A nanobody against an alphaproteobacterial ASCH domain-containing protein

The starting design was a 123-residue nanobody that sat with all three CDR loops against a helical stretch of its target, an ASCH domain-containing protein from Alphaproteobacteria. None of these binders was made or assayed, so the structures and binding effects are all predictions.

Target sequence: MPAPRDALEHFAFGDSPATADALLALVLQGKKTATCWAASQGLKGSAPNARYVVLDGAGAPRAVIESTELVQRRFDEVPADFAAEEGEGDLSRAHWAAVHEDCFTREGTFAPDMALWCERFRLVEIIGEGADQ

Starting nanobody: AVQLQASGGGFVQPGGSLRLSCAASGFTDNILFMGWFRQAPGKEREFVSAILPFLGSTYYADSVKGRFTISRDNSKNTVYLQMNSLRAEDTATYYCAAAVTVGPLSESEYDYWGQGTQVTVSS

Co-folded model of the target and the binder:
């Protein structure tokens, strides 16, 4: 039997409704298969093979994802393939680094050698009407 | 490259309505947001409205909330701005823009721009 979605952890990407919508759209399009956060925040309920419900900017459940890899890396050692898998901009490490430095600076955590939890995941279910065709 | 073609501008009396259209062509698969900005003579270009076409989520400047409605037709790669209850201060050149980046409210986040269409609200 599939696990009920209400029993899974729920989260939204990013730090605003528009960012949550944009990052969710990248997941639903198959362009975003990775995410990261400051390791100082702890694991945030993440675990290998765990499943999560992703919310849109209005807080509605829109996807189920499954963690496939969870490793800790220094910010300055995040490889280019991981950066591309986050799916943002031109997919370069340089773009990834600029966006994430800005984000971590706003959070007060940025340092070039800061530890990040780096997670890869796969999309396992689209909830509701899904992607507009 | 993405090309944007805006249309639907014109002259209208205060309280009137116009509908702007913006058709996207070219390599449109990476577009995250489409939106409208406007620039009145002597003023900086300002955000009006945006939509995330994939999800249909919409965003509006406070000055236009309740009067303007942005919508999309993904089969035509086109967005529309329905402008109701127009006022003299809505007079501007309206520009359609598209972003491949996250962050739909600042003009610096938009990668592609149309030519603009004039909206004039005058009695």

Numbering runs sequentially along each chain, without an antibody scheme. From CDR2, Leu52, Phe54 and Leu55 covered the target helix between Asp21 and Gln29, while Ser57 and Tyr59 hydrogen-bonded to target Asp21. From CDR1, Leu32 and Phe33 rested on target Leu26 and Ala22, and Asn30 and the backbone of Asp29 hydrogen-bonded to target Lys31. CDR3 placed Val102 and Pro104 around target Ala18, Thr19 and Ala22. Each mutant was built from, and compared with, the best design so far, the incumbent.

Leu32Tyr + Leu55Phe ranked far lower than the start. Leu32 had touched target Leu26, and Leu55 had lain across target Asp21, Leu24 and Ala25. The mutant could not be placed reliably, so crowding by the larger rings was only a possibility.

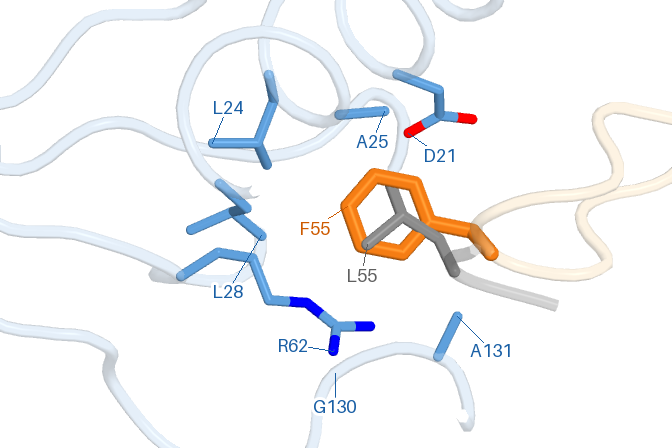
Leu55Phe, with the old side chain gray, the new one orange, and target residues including Asp21, Leu24 and Ala25 blue. These views use one predicted model apiece and draw its polar contacts as dashes; the description keeps to bonds found in a majority of the models.

Ser57Phe + Pro104Lys came out far behind in the prediction. Phe57 touched target Asp21 and Asp56 but could not supply serine's hydrogen bond, and binder Leu55 lost contact with Asp21. Where proline had rested on target Ala18, Lys104 brought a positive charge near target Arg106. Either the lost bond or the repulsion could have been costly.

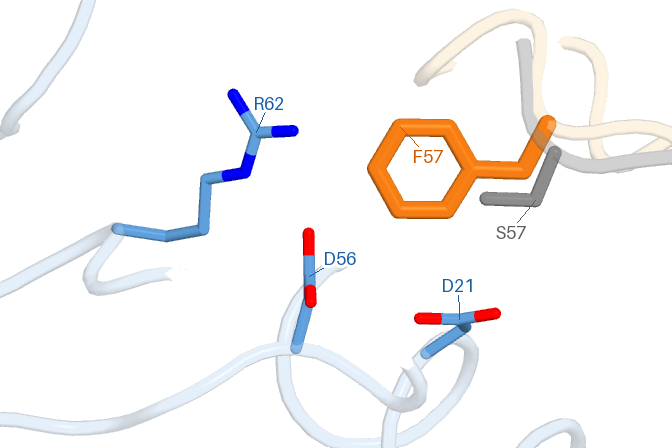
Ser57Phe beside target Asp21, Asp56 and Arg62.

Phe54Leu + Gly103Phe was predicted to bind much worse. The Phe54 ring had spanned target Ala25, Leu28, Gln29 and Ala131, while Gly103 had no steady partner. With no dependable model of the new complex, the cause stayed open.

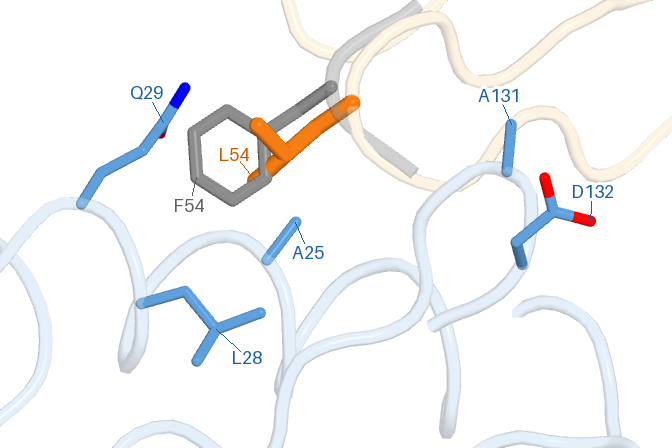
Phe54Leu near target Ala25, Leu28 and Gln29.

Pro53Arg + Tyr59Met was predicted to be severely damaging. Pro53 had only grazed target Asp132, but may have held CDR2 in shape. Tyr59 had leaned on target Ala18 and bonded to Asp21 through a hydroxyl that methionine lacks. No convincing pose emerged to test either explanation.

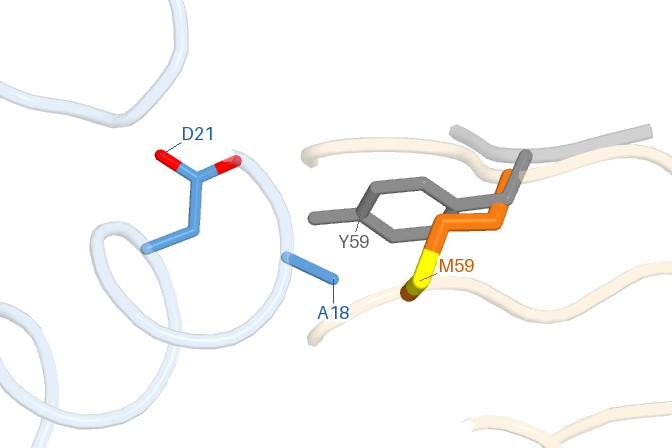
Tyr59Met with target Ala18 and Asp21.

Val100His + Val102Ile ranked lower. His100 settled against target Gly89, which valine had only brushed, and Ile102 added target Leu23 to the existing Thr19 and Ala22 contacts. These gains did not explain the decline.

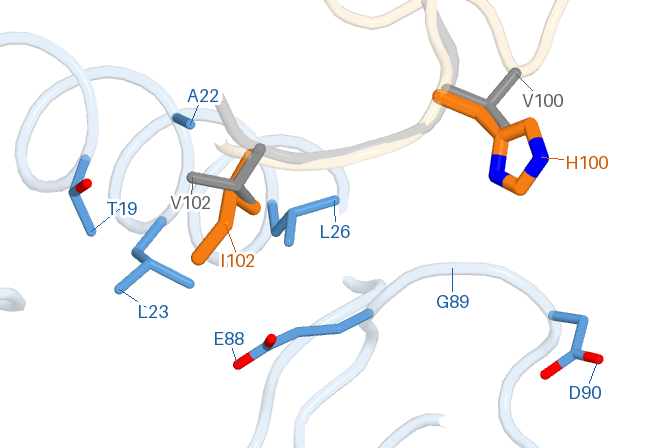
Val100His + Val102Ile among target Thr19, Ala22, Leu23 and Gly89.

Val102Ile + Gly103Tyr came out ahead in the prediction and became the incumbent. Ile102 again reached target Leu23, and Tyr103 covered target Thr19, where glycine had offered no side chain. Binder Leu32 and Ser57 also gained packing against target Ala22 and Asp21, respectively. Since the previous mutant shared Ile102, the reversal suggested that Tyr103 helped, His100 hurt, or both.

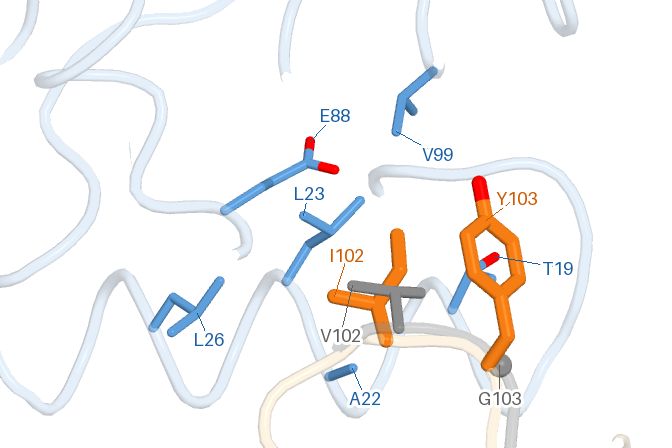
Val102Ile + Gly103Tyr with target Thr19, Ala22 and Leu23.

Leu105Phe + Glu109Asp was predicted to bind better, and both replacements were carried forward. Leu105 had made no lasting contact, whereas Phe105 lay against target Ala18, whose methyl group suits a flat nonpolar partner. Neither acid at binder position 109 engaged the target steadily. The ring was the more visible explanation, though it was never tested alone.

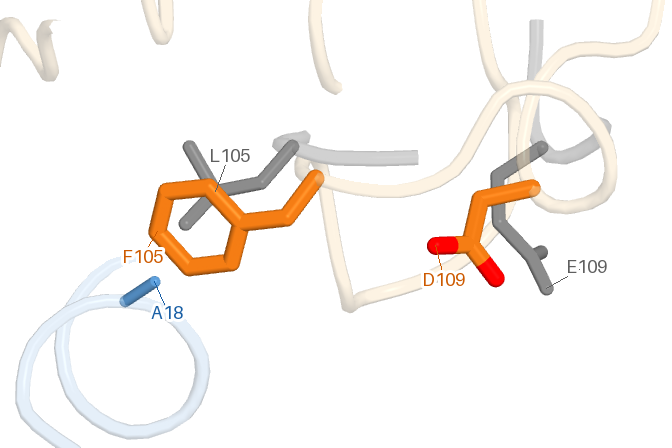
Leu105Phe + Glu109Asp shown with target Ala18.

With Val100Ala + Pro104Asn, the design ranked far lower. Ala100, like valine, just skimmed target Gly89, but Asn104 gave up proline's contact with target Ala18. Binder Phe33 picked up Ala18, while Ser57 lost its packing against target Asp21. Removing proline may have cost both nonpolar surface and loop rigidity.

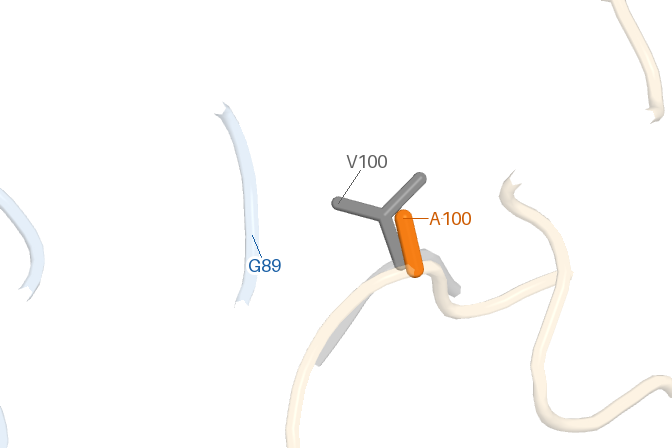
Val100Ala next to target Gly89.

Leu32Trp + Phe54Leu fell far behind in the prediction. Leu32 had fitted against target Ala22 and Leu26, and Phe54 against the patch around target Leu28. As with the earlier Phe54Leu mutant, the binding position was uncertain, which cast suspicion on that replacement without isolating it.

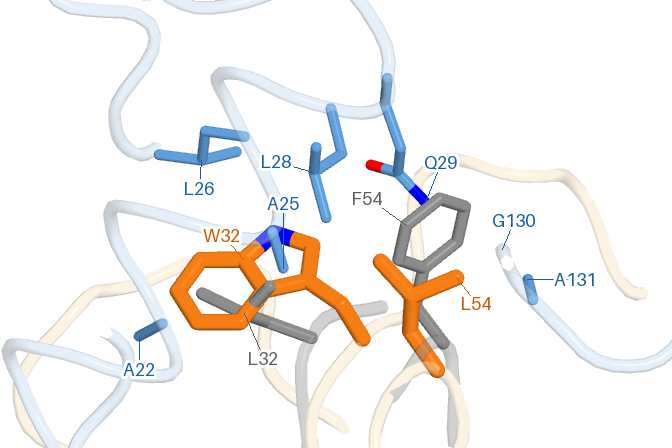
Leu32Trp + Phe54Leu along target Ala22, Ala25, Leu26, Leu28 and Gln29.

For Leu52His + Ser57Glu, predicted binding was much worse. Leu52 had covered target Asp21 and Ala22, and Ser57 had hydrogen-bonded to that aspartate. The mutant had no trustworthy pose, but a glutamate beside target Asp21 would be expected to repel it, and histidine would make a nonpolar contact more polar.

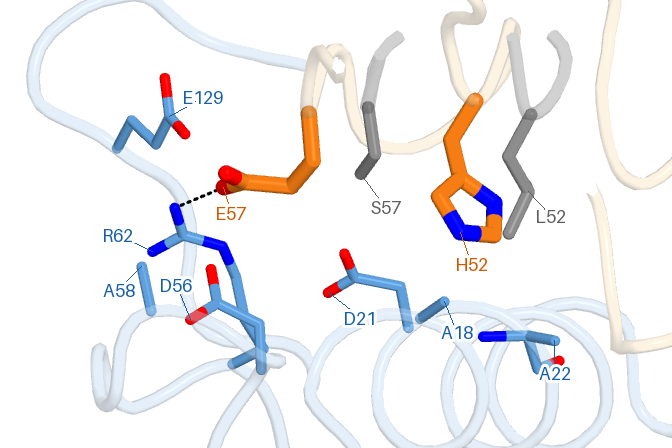
Leu52His + Ser57Glu near target Asp21, Ala22 and Asp56.

Ile102Leu + Tyr103Phe ranked below the incumbent. Leu102 kept target Ala22, Leu23 and Glu88, all of which isoleucine now touched, but lost Thr19. Phe103 merely brushed target Ser16 and Thr19. Both conservative replacements thus loosened the cover over that threonine, a plausible reason for the drop.

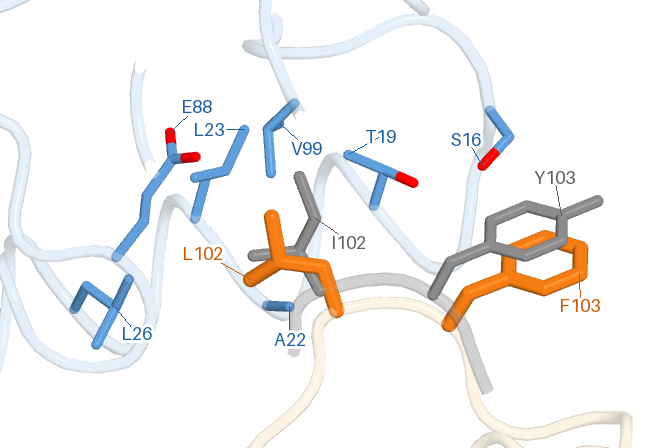
Ile102Leu + Tyr103Phe with target Ser16, Thr19, Leu23 and Glu88.

Leu32Met + Phe54Val came out behind in the prediction. Flexible Met32 preserved leucine's contacts. The shorter Val54 held target Ala25 and Gln29 but no longer reached Leu28 or Ala131, and binder Ile102 slipped off target Glu88. Reduced packing probably contributed, although size alone could not explain why this pair fared less badly than those containing Leu54.

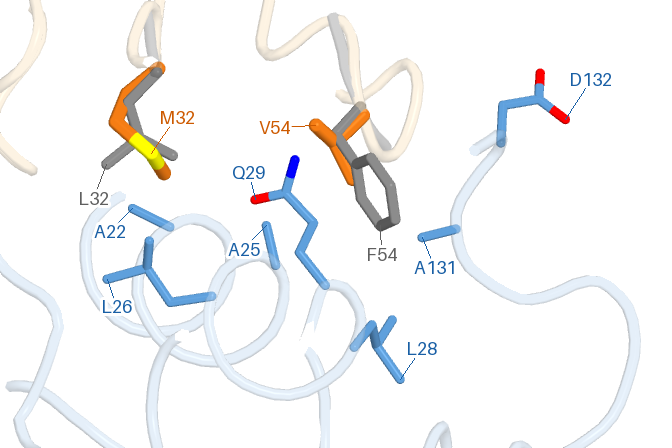
Leu32Met + Phe54Val beside target Ala22, Ala25, Leu26, Leu28 and Gln29.

Phe54Trp + Tyr103Met was predicted to be highly damaging. Trp54 retained the helix contacts but lost target Ala131, while Met103 only grazed target Thr19 and Arg106 in place of tyrosine's firmer packing on Thr19. The fault could have lain with either.

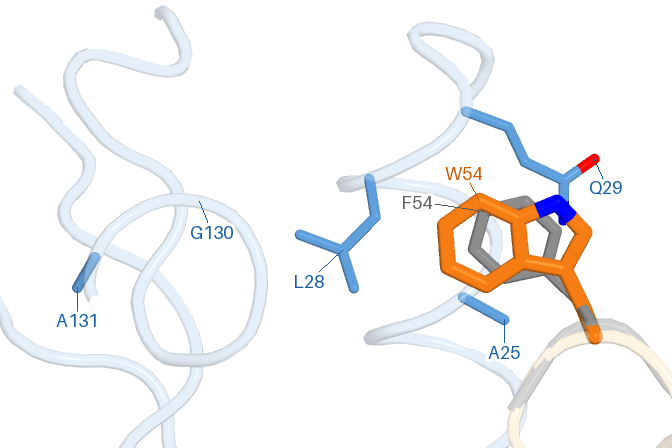
Phe54Trp with target Ala25, Leu28, Gln29 and Ala131.

Leu55Tyr + Tyr59Val ranked much lower. Tyr55 left target Ala25, reached Leu28, and hydrogen-bonded to target Asp56 and Arg62. Val59 lost the bond to target Asp21 and scarcely met Ala18. The new polar contacts apparently did not repay what was given up along the helix.

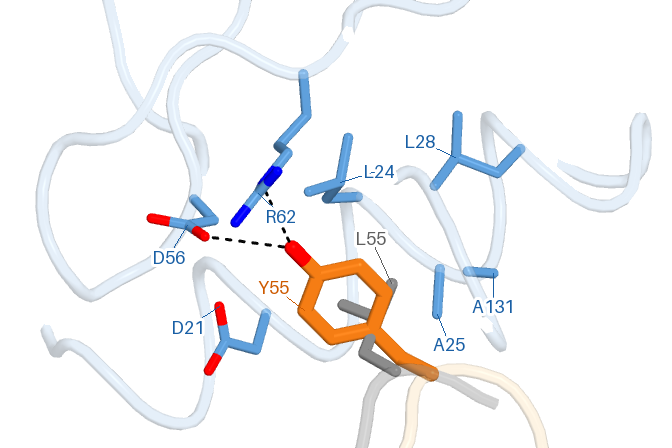
Leu55Tyr among target Asp21, Leu24, Leu28, Asp56 and Arg62.

Leu32Trp + Tyr59Phe was predicted to bind far worse. The pair put a bulky ring where leucine had met target Ala22 and Leu26, and deleted the hydroxyl that had bonded to target Asp21. Either might have mattered, but the modelled complex was too uncertain to say.

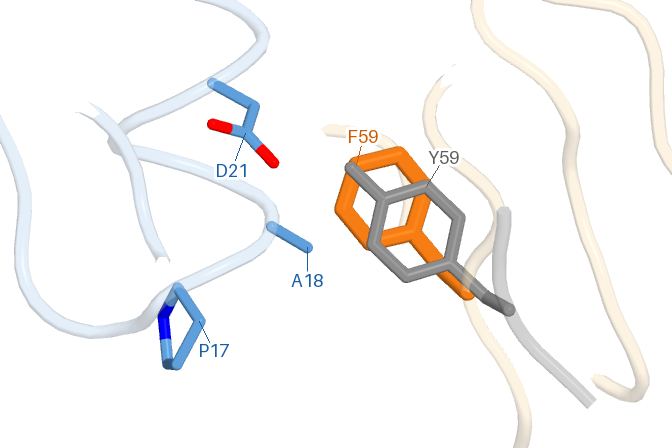
Tyr59Phe near target Pro17, Ala18 and Asp21.

Val100Ile + Thr101Gly ranked higher and took over as incumbent. Ile100 turned a glancing touch on target Gly89 into real packing, and Gly101 surrendered only a marginal contact with target His95. His100 had also reached Gly89, so that contact alone was no guarantee. An aliphatic side chain may have fitted better, or glycine may have let the loop relax.

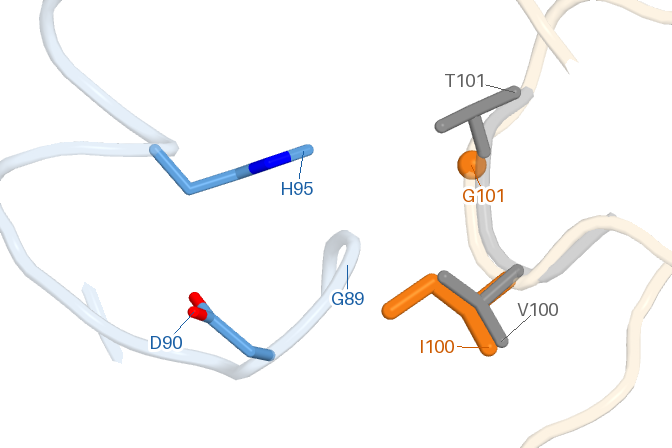
Val100Ile + Thr101Gly beside target Gly89, Asp90 and His95.

That mutant was the best overall, ranking far above the start with a confidently predicted interface. It carried Val100Ile + Thr101Gly + Val102Ile + Gly103Tyr + Leu105Phe + Glu109Asp, all in CDR3, and in its model Tyr103 also hydrogen-bonded to target Arg106.

Final nanobody: AVQLQASGGGFVQPGGSLRLSCAASGFTDNILFMGWFRQAPGKEREFVSAILPFLGSTYYADSVKGRFTISRDNSKNTVYLQMNSLRAEDTATYYCAAAIGIYPFSESDYDYWGQGTQVTVSS

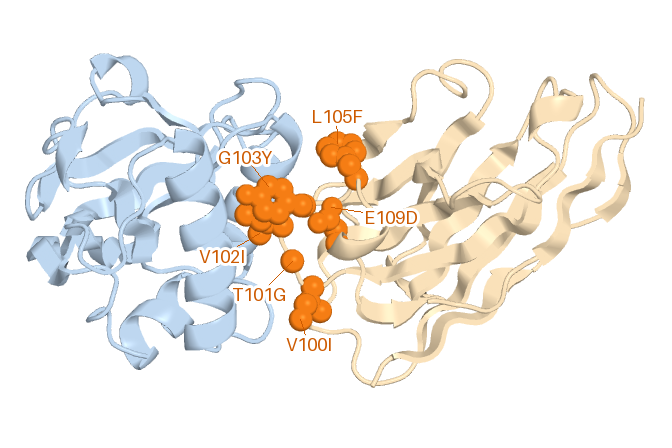
The final complex, with the target pale blue, the binder pale orange, and side chains that differ from the start as orange spheres.

Because replacements came in pairs, preferences at single positions remain inferences. The predictions favored a binder that covered the target helix from Ala18 to Gln29 with closely fitted nonpolar side chains, namely Leu32, Phe33, Leu52, Phe54 and Leu55, and offered target Asp21 neutral hydroxyls from Ser57 and Tyr59. In CDR3 they favored isoleucine at 100 and 102, reaching target Gly89 and Leu23, tyrosine at 103 over target Thr19, and Pro104 and Phe105 against target Ala18. They disfavored mutants with large aromatics at binder positions 32 or 55, substitutes for Phe54 or Pro104, the loss of either hydroxyl facing target Asp21, or a like charge near target Asp21 or Arg106.